The target is a bacterial transcriptional repressor.

Target sequence: MQYRNTRQRKIVLEAVQEHHDHPSADQIYLEIRAKDPRISRGTVYRNLNILSEEGQITHVKVPGADRYDCRTDFHYHLICTGCGAVCDAPFSYDPTPDKTIAAESGYRITRHRMIFEGVCPACQKAGHEK

Starting minibinder sequence: GLARVAREMRELLRRHGARSKHDMSEEARRRLMRLAVVLVDEGESEEAQRVARRIGRWMSHPEDVEELIREVEALERELQ

This is the structural model for those sequences.
Amino acid sequence: MQYRNTRQRKIVLEAVQEHHDHPSADQIYLEIRAKDPRISRGTVYRNLNILSEEGQITHVKVPGADRYDCRTDFHYHLICTGCGAVCDAPFSYDPTPDKTIAAESGYRITRHRMIFEGVCPACQKAGHEK
Amino acid sequence: GLARVAREMRELLRRHGARSKHDMSEEARRRLMRLAVVLVDEGESEEAQRVARRIGRWMSHPEDVEELIREVEALERELQ
Repeated sequence: MQYRNTRQRKIVLEAVQEHHDHPSADQIYLEIRAKDPRISRGTVYRNLNILSEEGQITHVKVPGADRYDCRTDFHYHLICTGCGAVCDAPFSYDPTPDKTIAAESGYRITRHRMIFEGVCPACQKAGHEK
Repeated sequence: GLARVAREMRELLRRHGARSKHDMSEEARRRLMRLAVVLVDEGESEEAQRVARRIGRWMSHPEDVEELIREVEALERELQ
């Protein structure tokens, strides 16, 4: 049992690592299922959760479906409101708001998240989203 | 059943008429993916499994949607 869980976890990790487009759990499941038709959906989802909790992948919360990212450093995202594509935002994590909020609130701030919503170049060309 | 799943997939693909996921709304894409998951989980035939895999692959690596639609239509007829 533990041997199978370790192998299944490695399969799930590798599937996420092959992506740079922030796949959903369903997308990962369908891709793994194409190579391993006996793997269950519950097994894939459970391993995505374990990998996220252990810090080997990042669970990216965006409107719609939750996404997964092989990057584990803090960074920001863009989401296209026309097609739902998620990509990395083009500037680095800025810890200054964390420090300011900690000083003003008394909270120990551990991170913040930013998601920028807009219309990607492809959707602009296709005329999607006003 | 699965015939309704295939019909809804066909309708989503035809309504958006697209060569890529950029021509579909986020809502339509999520629904299409969920239908593909149902086909994989509940479909017994190799055609159902193949169609579901092609939908998943199409979302990441766009292909000619017309061939995909024809495969969904064939599956729909088989399931009726």

All structures and effects were computed, by predicting complexes and comparing their interfaces, and none was measured.

## Variant 1: H22→Y/A36→M

The binder's loop residue H22 lay against target C83 and A122 and made a backbone hydrogen bond to H128, while A36, on helix 2, grazed target L30. Where H22→Y/A36→M was made, predicted affinity slipped. The binder could not be placed reliably, so neither swap could be singled out, and both were dropped.

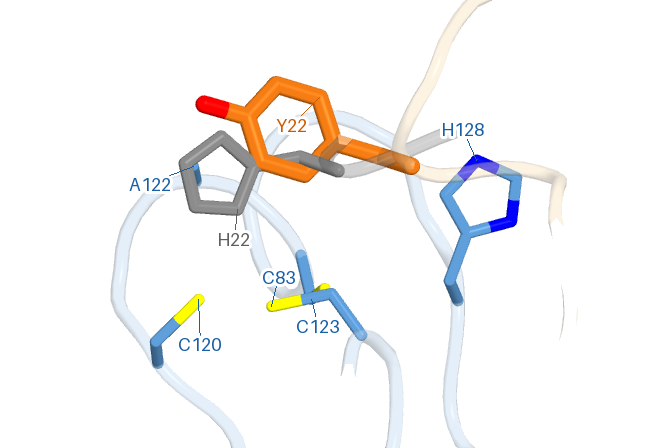
H22→Y, with the old side chain in gray, the new one in orange, and target C83, C120, A122, C123 and H128 in blue. Each close-up shows one of several predicted models, with close polar atoms joined by dashes; the description keeps to bonds found in a majority of the models.

## Variant 2: A52→E/S60→R

On binder helix 3, A52 just reached target L30, and S60 hydrogen-bonded to target Q27. The modelled complex bearing A52→E/S60→R was likely far looser than with the parent sequence. No dependable arrangement emerged. A charge beside leucine or a long arginine in a serine's space could each have been responsible.

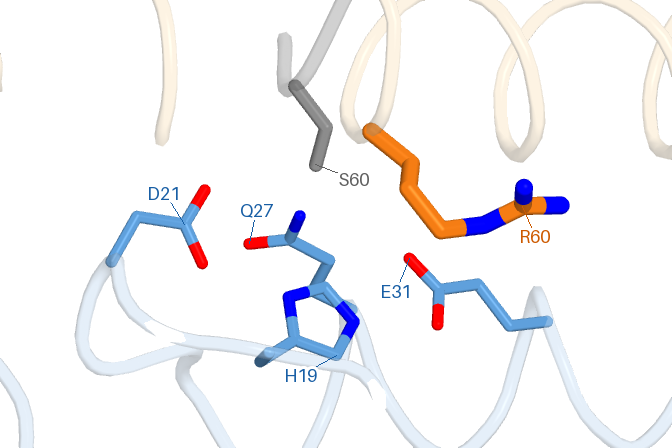
S60→R near target H19, D21, Q27 and E31.

## Variant 3: D41→E

D41, on binder helix 2, hydrogen-bonded to target Y29 and formed salt bridges with target R33 and R41. The bottom line on D41→E was essentially unaffected predicted binding. Glutamate lost both bridges but kept the hydrogen bond and leaned on Y29, which may have compensated. The parent sequence kept its aspartate.

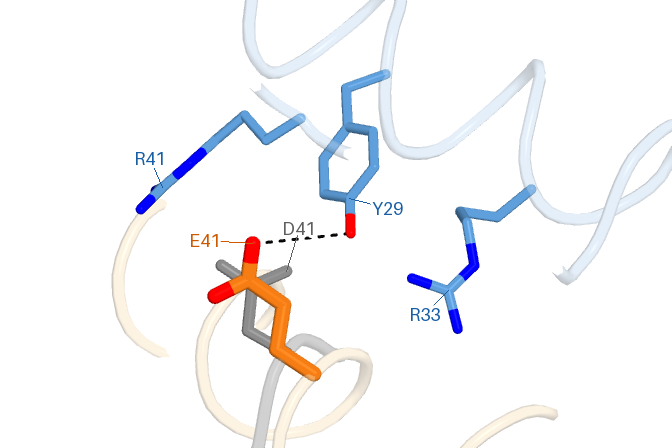
D41→E with target Y29, R33 and R41.

## Variant 4: R29→Q/R30→Y

On binder helix 2, R29 rested on target C83 and hydrogen-bonded to its backbone, close to the like charge of target R67. Its neighbour R30 lay against target G64 and A65. By the model's reckoning, R29→Q/R30→Y bound about as well as the parent sequence.

Glutamine preserved the hydrogen bond and tyrosine still met A65, suggesting that neither arginine was essential. Binder R34 also gained a salt bridge to target D26, while approaching the positive target R41. Neither swap was retained.

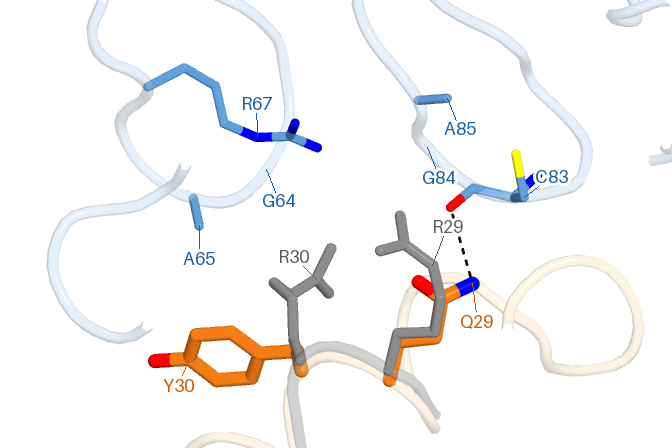
R29→Q/R30→Y with target G64, A65, R67 and C83.

## Variant 5: G56→A

G56, in binder helix 3, made only glancing contact with target L30. With G56→A, predicted affinity climbed. The new methyl group settled against L30, probably burying more of that hydrophobic side chain, and alanine also favors a helix more than glycine does. A56 entered the parent sequence.

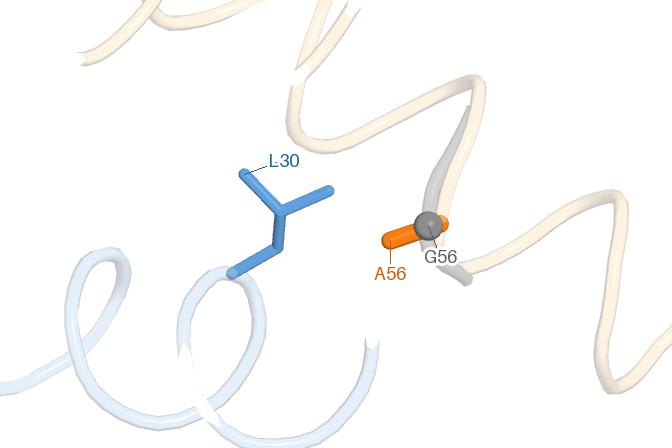
G56→A beside target L30.

## Variant 6: R53→Q

R53, on binder helix 3, leaned on target A34. The predicted complex bearing R53→Q was likely no different in tightness from the parent's. Glutamine still covered A34, a contact that presumably needed no charge. Backbone hydrogen bonds were traded, with one appearing between binder A56 and target Q27 and one vanishing between binder V40 and target R33. The swap was not kept.

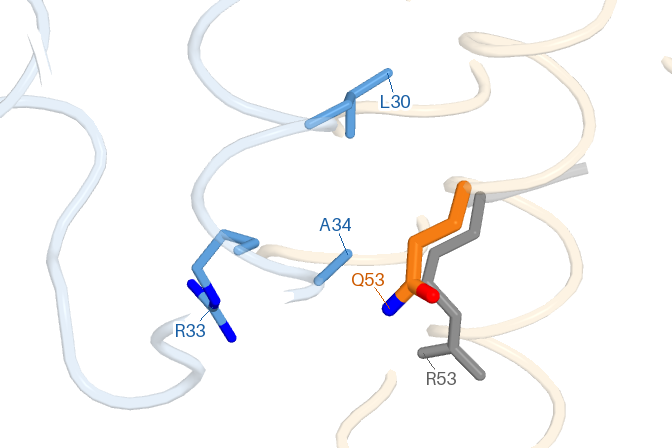
R53→Q with target L30, R33 and A34.

## Variant 7: R34→K

R34, on binder helix 2, lay against target D26 in a salt bridge, but also near the positive target R41. For R34→K, the computed verdict was much the same binding. Lysine held the bridge without the close like charge, though with less packing, so the effects may have cancelled. Binder S60 picked up a hydrogen bond to target D21. The parent sequence stayed as it was.

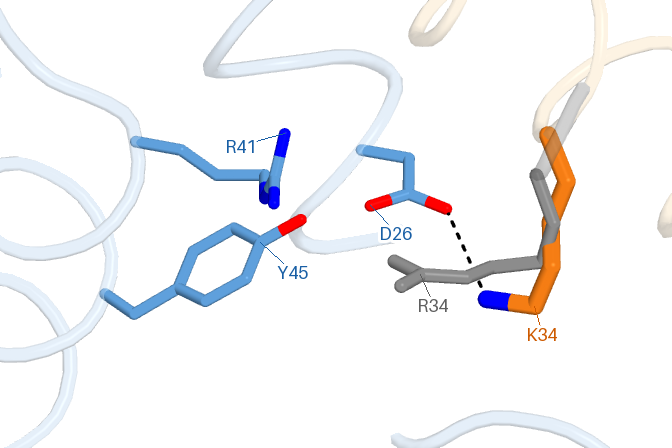
R34→K with target D26, R41 and Y45.

## Variant 8: M33→L

M33, on binder helix 2, stretched across target D26, Q27 and L30. The model rated the M33→L variant a stronger binder than the parent sequence, and it was carried forward.

Leucine itself touched only Q27, but binder A36 now met target L30, A56 made a backbone hydrogen bond to target Q27, and S60 bonded to target D21. The shorter side chain may have let both helices seat more closely.

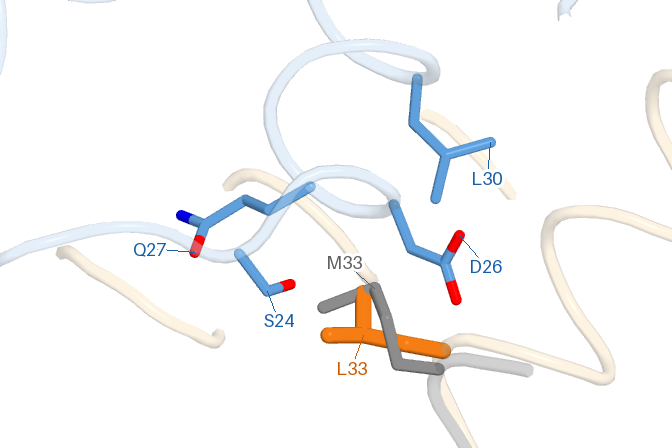
M33→L with target S24, D26, Q27 and L30.

## Variant 9: A52→V/S60→D

Binder A52 skimmed target L30, while S60 hydrogen-bonded to target D21 and Q27. With A52→V/S60→D, the modelled complex was likely much looser than the parent's.

Valine gained contact with L30, but aspartate lost both hydrogen bonds and sat near the negative target E31. Binder R29 and V40 lost their packing against target C83 and L30, respectively, and A56 lost its bond to target Q27. Repulsion in this acidic patch was a plausible cause, although the swaps were not separated.

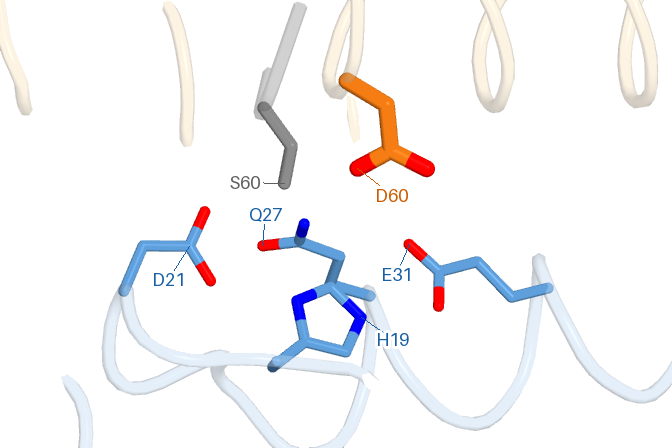
S60→D near target H19, D21, Q27 and E31.

## Variant 10: L33→W/M59→Y

Binder L33 sat against target Q27, and M59, on helix 3, brushed target D21 and Q27. The upshot of L33→W/M59→Y was far poorer predicted binding. There was no trustworthy placement to inspect. Two large aromatics may have held the helices off the target, but their individual effects remained unknown.

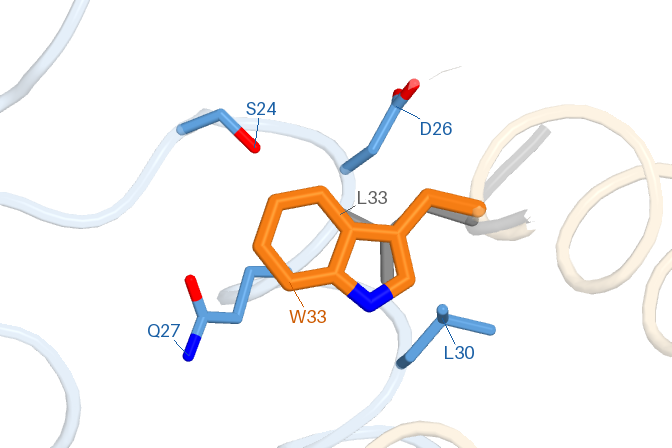
L33→W with target S24, D26, Q27 and L30.

## Variant 11: R29→H

Binder R29 lay on target C83 and hydrogen-bonded to its backbone. Where R29→H was made, predicted affinity was preserved. Histidine found no consistent partner, suggesting that this C83 contact was dispensable, and binder S60 moved a hydrogen bond from target D21 to E31. The parent sequence was left unchanged.

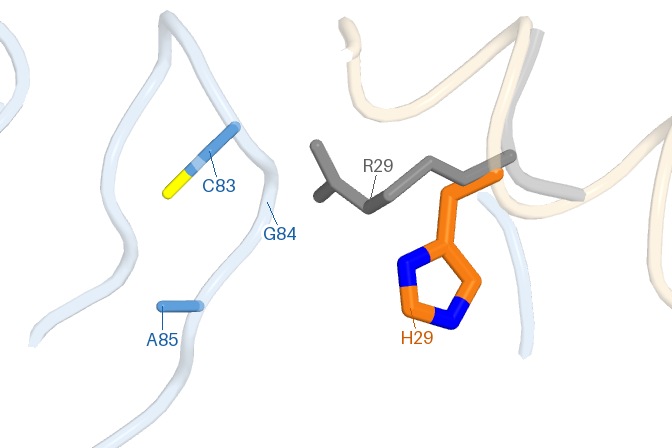
R29→H beside target C83, G84 and A85.

## Variant 12: R29→M/A36→P

Binder R29 engaged target C83, and A36, two turns along helix 2, rested on target L30. The computed complex carrying R29→M/A36→P was likely far looser than with the parent sequence. Its geometry was too uncertain to read. Proline lacks the amide hydrogen that a helix needs and was the natural suspect, though methionine was not tested alone.

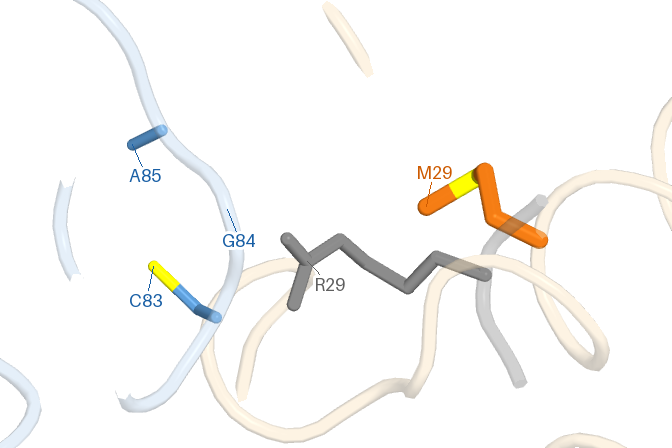
R29→M beside target C83, G84 and A85.

## Variant 13: R29→E/R30→G

Binder R29 held the backbone of target C83, and R30 lay against target A65. By the model's reckoning, R29→E/R30→G made a much weaker binder than the parent sequence. Glutamate scarcely reached C83, and glycine had no lasting contact. Releasing both target loops at once, perhaps with a less stable helix 2, could explain the loss.

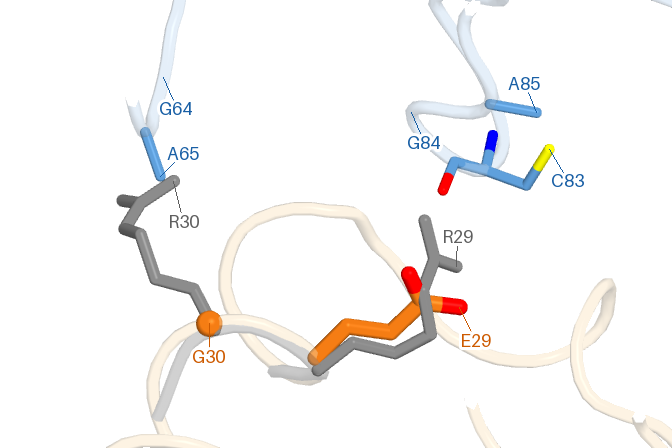
R29→E/R30→G with target G64, A65, C83 and G84.

## Variant 14: R29→H/A36→G

In the parent sequence, R29 still bonded to the target's C83 backbone and A36 pressed against target L30. With R29→H/A36→G, predicted affinity rose, and both swaps were kept.

This time histidine retained both the hydrogen bond and the packing at C83. Glycine only grazed L30, and binder H22 lost contact with target C83. Since R29→H alone had been neutral, the gain seemed to need G36, by itself or with histidine. Removing the methyl may have eased the fit, but the contacts did not explain the gain.

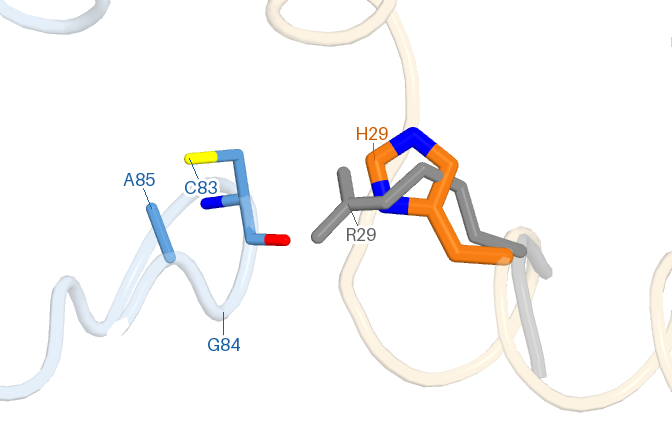
R29→H with target C83, G84 and A85.

## Variant 15: E26→R/S60→A

E26, on binder helix 2, touched target G84 and hydrogen-bonded to the backbone of target A65. Binder S60 bonded to target D21 and Q27. The bottom line on E26→R/S60→A was much poorer predicted binding.

R26 lay along target C83 and G84, with a main-chain hydrogen bond to G82, and binder H22 regained target C83. However, A60 only brushed target Q27 and E31, and binder V40 stopped packing against target R33. Losing the serine hydroxyl may have outweighed the gains, though arginine could have shared the blame.

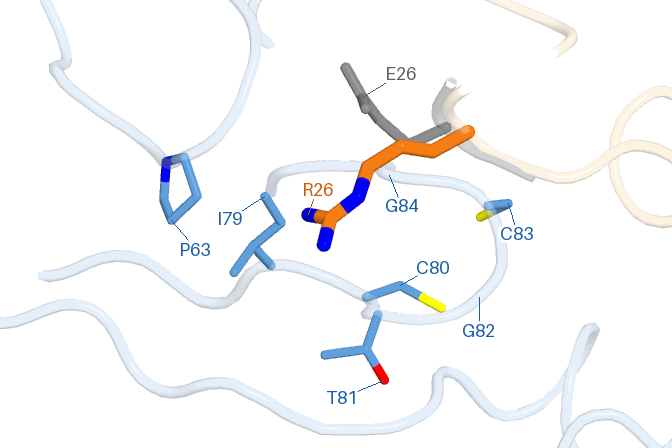
E26→R near target P63, G82, C83 and G84.

## Variant 16: R34→K/R53→Y

Binder R34 formed a salt bridge with target D26 near the like-charged target R41, and binder R53 rested on target A34. The model judged R34→K/R53→Y a stronger binder than the parent sequence, and both swaps were adopted.

Tyrosine spanned target E31 and A34, while lysine hardly touched D26. Binder R57 gained a salt bridge to target E31, and H22 returned to target C83. R34→K had been neutral in an earlier parent, so the ring's broader contact was the likelier source, though a joint effect remained possible.

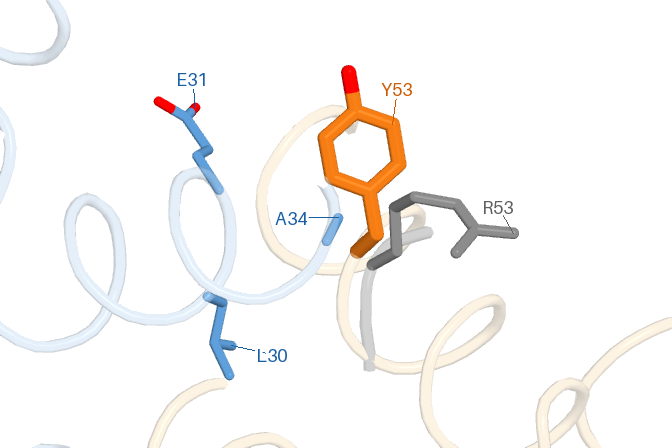
R53→Y with target L30, E31 and A34.

## Variant 17: V40→Q/D41→A

On binder helix 2, V40 nestled among target Y29, L30 and R33, with a backbone hydrogen bond to R33. Binder D41 bonded to target Y29 and paired with target R33 and R41. Where V40→Q/D41→A was made, predicted affinity fell steeply.

Glutamine hydrogen-bonded to Y29 and still met L30 and R33, and binder A56 gained packing against target Q27, but A41 engaged nothing consistently. Removing the acid beside two arginines and making a hydrophobic contact polar could both have been costly.

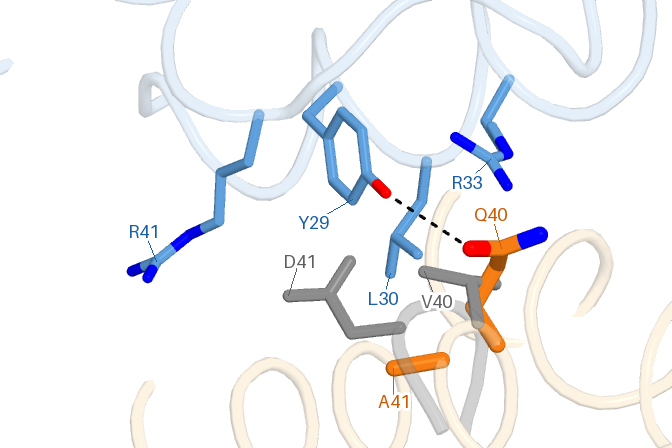
V40→Q/D41→A with target Y29, L30, R33 and R41.

## Variant 18: Y53→F

Binder Y53 lay across target E31 and A34. The modelled complex bearing Y53→F was likely about as tight as the parent's. Phenylalanine kept both contacts, although binder R57 lost its salt bridge to target E31. The ring therefore seemed to matter more than the hydroxyl or that bridge. Tyrosine stayed.

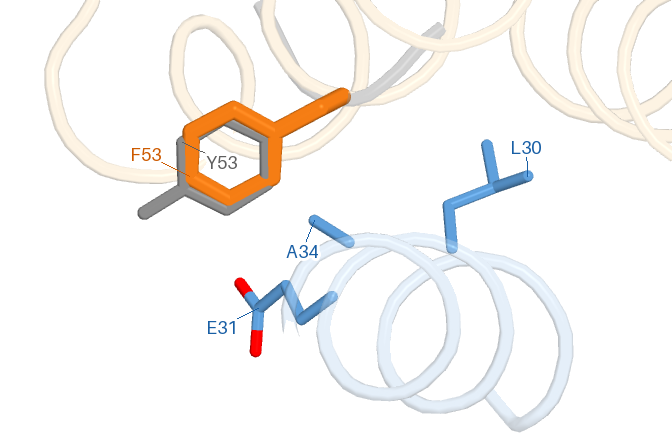
Y53→F with target L30, E31 and A34.

## The final design

The best design was variant 16, carrying R29→H/M33→L/R34→K/A36→G/R53→Y/G56→A. It was predicted to bind far better than the starting sequence, and its interface was modelled with confidence.

Final sequence: GLARVAREMRELLRRHGARSKHDMSEEAHRRLLKLGVVLVDEGESEEAQRVAYRIARWMSHPEDVEELIREVEALERELQ

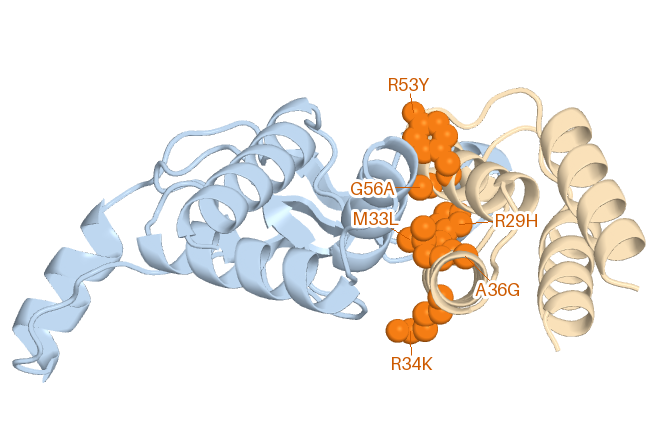
The final complex, with the target in pale blue, the binder in pale orange, and side chains that differ from the start as orange spheres.

## What this target wants

The predictions favored a close fit around the target helix running from D26 to A34. On binder helix 2, V37 and V40 covered target Y29 and L30, although V37 was never varied. Position 41 accepted either acid for its hydrogen bond to target Y29. Leucine did better than methionine at 33, and glycine was favored at 36 alongside H29.

On binder helix 3, the predictions favored alanine at 56 against target L30, an aromatic ring at 53 over target E31 and A34, and serine at 60 for hydrogen bonds to target D21 and Q27. Every variant that replaced S60 fared much worse, though each carried a second swap.

Binder H22, E26 and H29 held the target region around C83, and R30 covered target G64 and A65. The requirements here appeared looser in part, since position 29 accepted arginine, histidine or, alongside Y30, glutamine.

The changes to avoid were all seen in pairs, so each warning is an inference. The predictions argued against charge or a missing hydroxyl at binder position 60, large aromatics at 33 and 59, bulk or proline at 36, an acid at 29 with glycine at 30, and a polar residue at 40 with no acid at 41.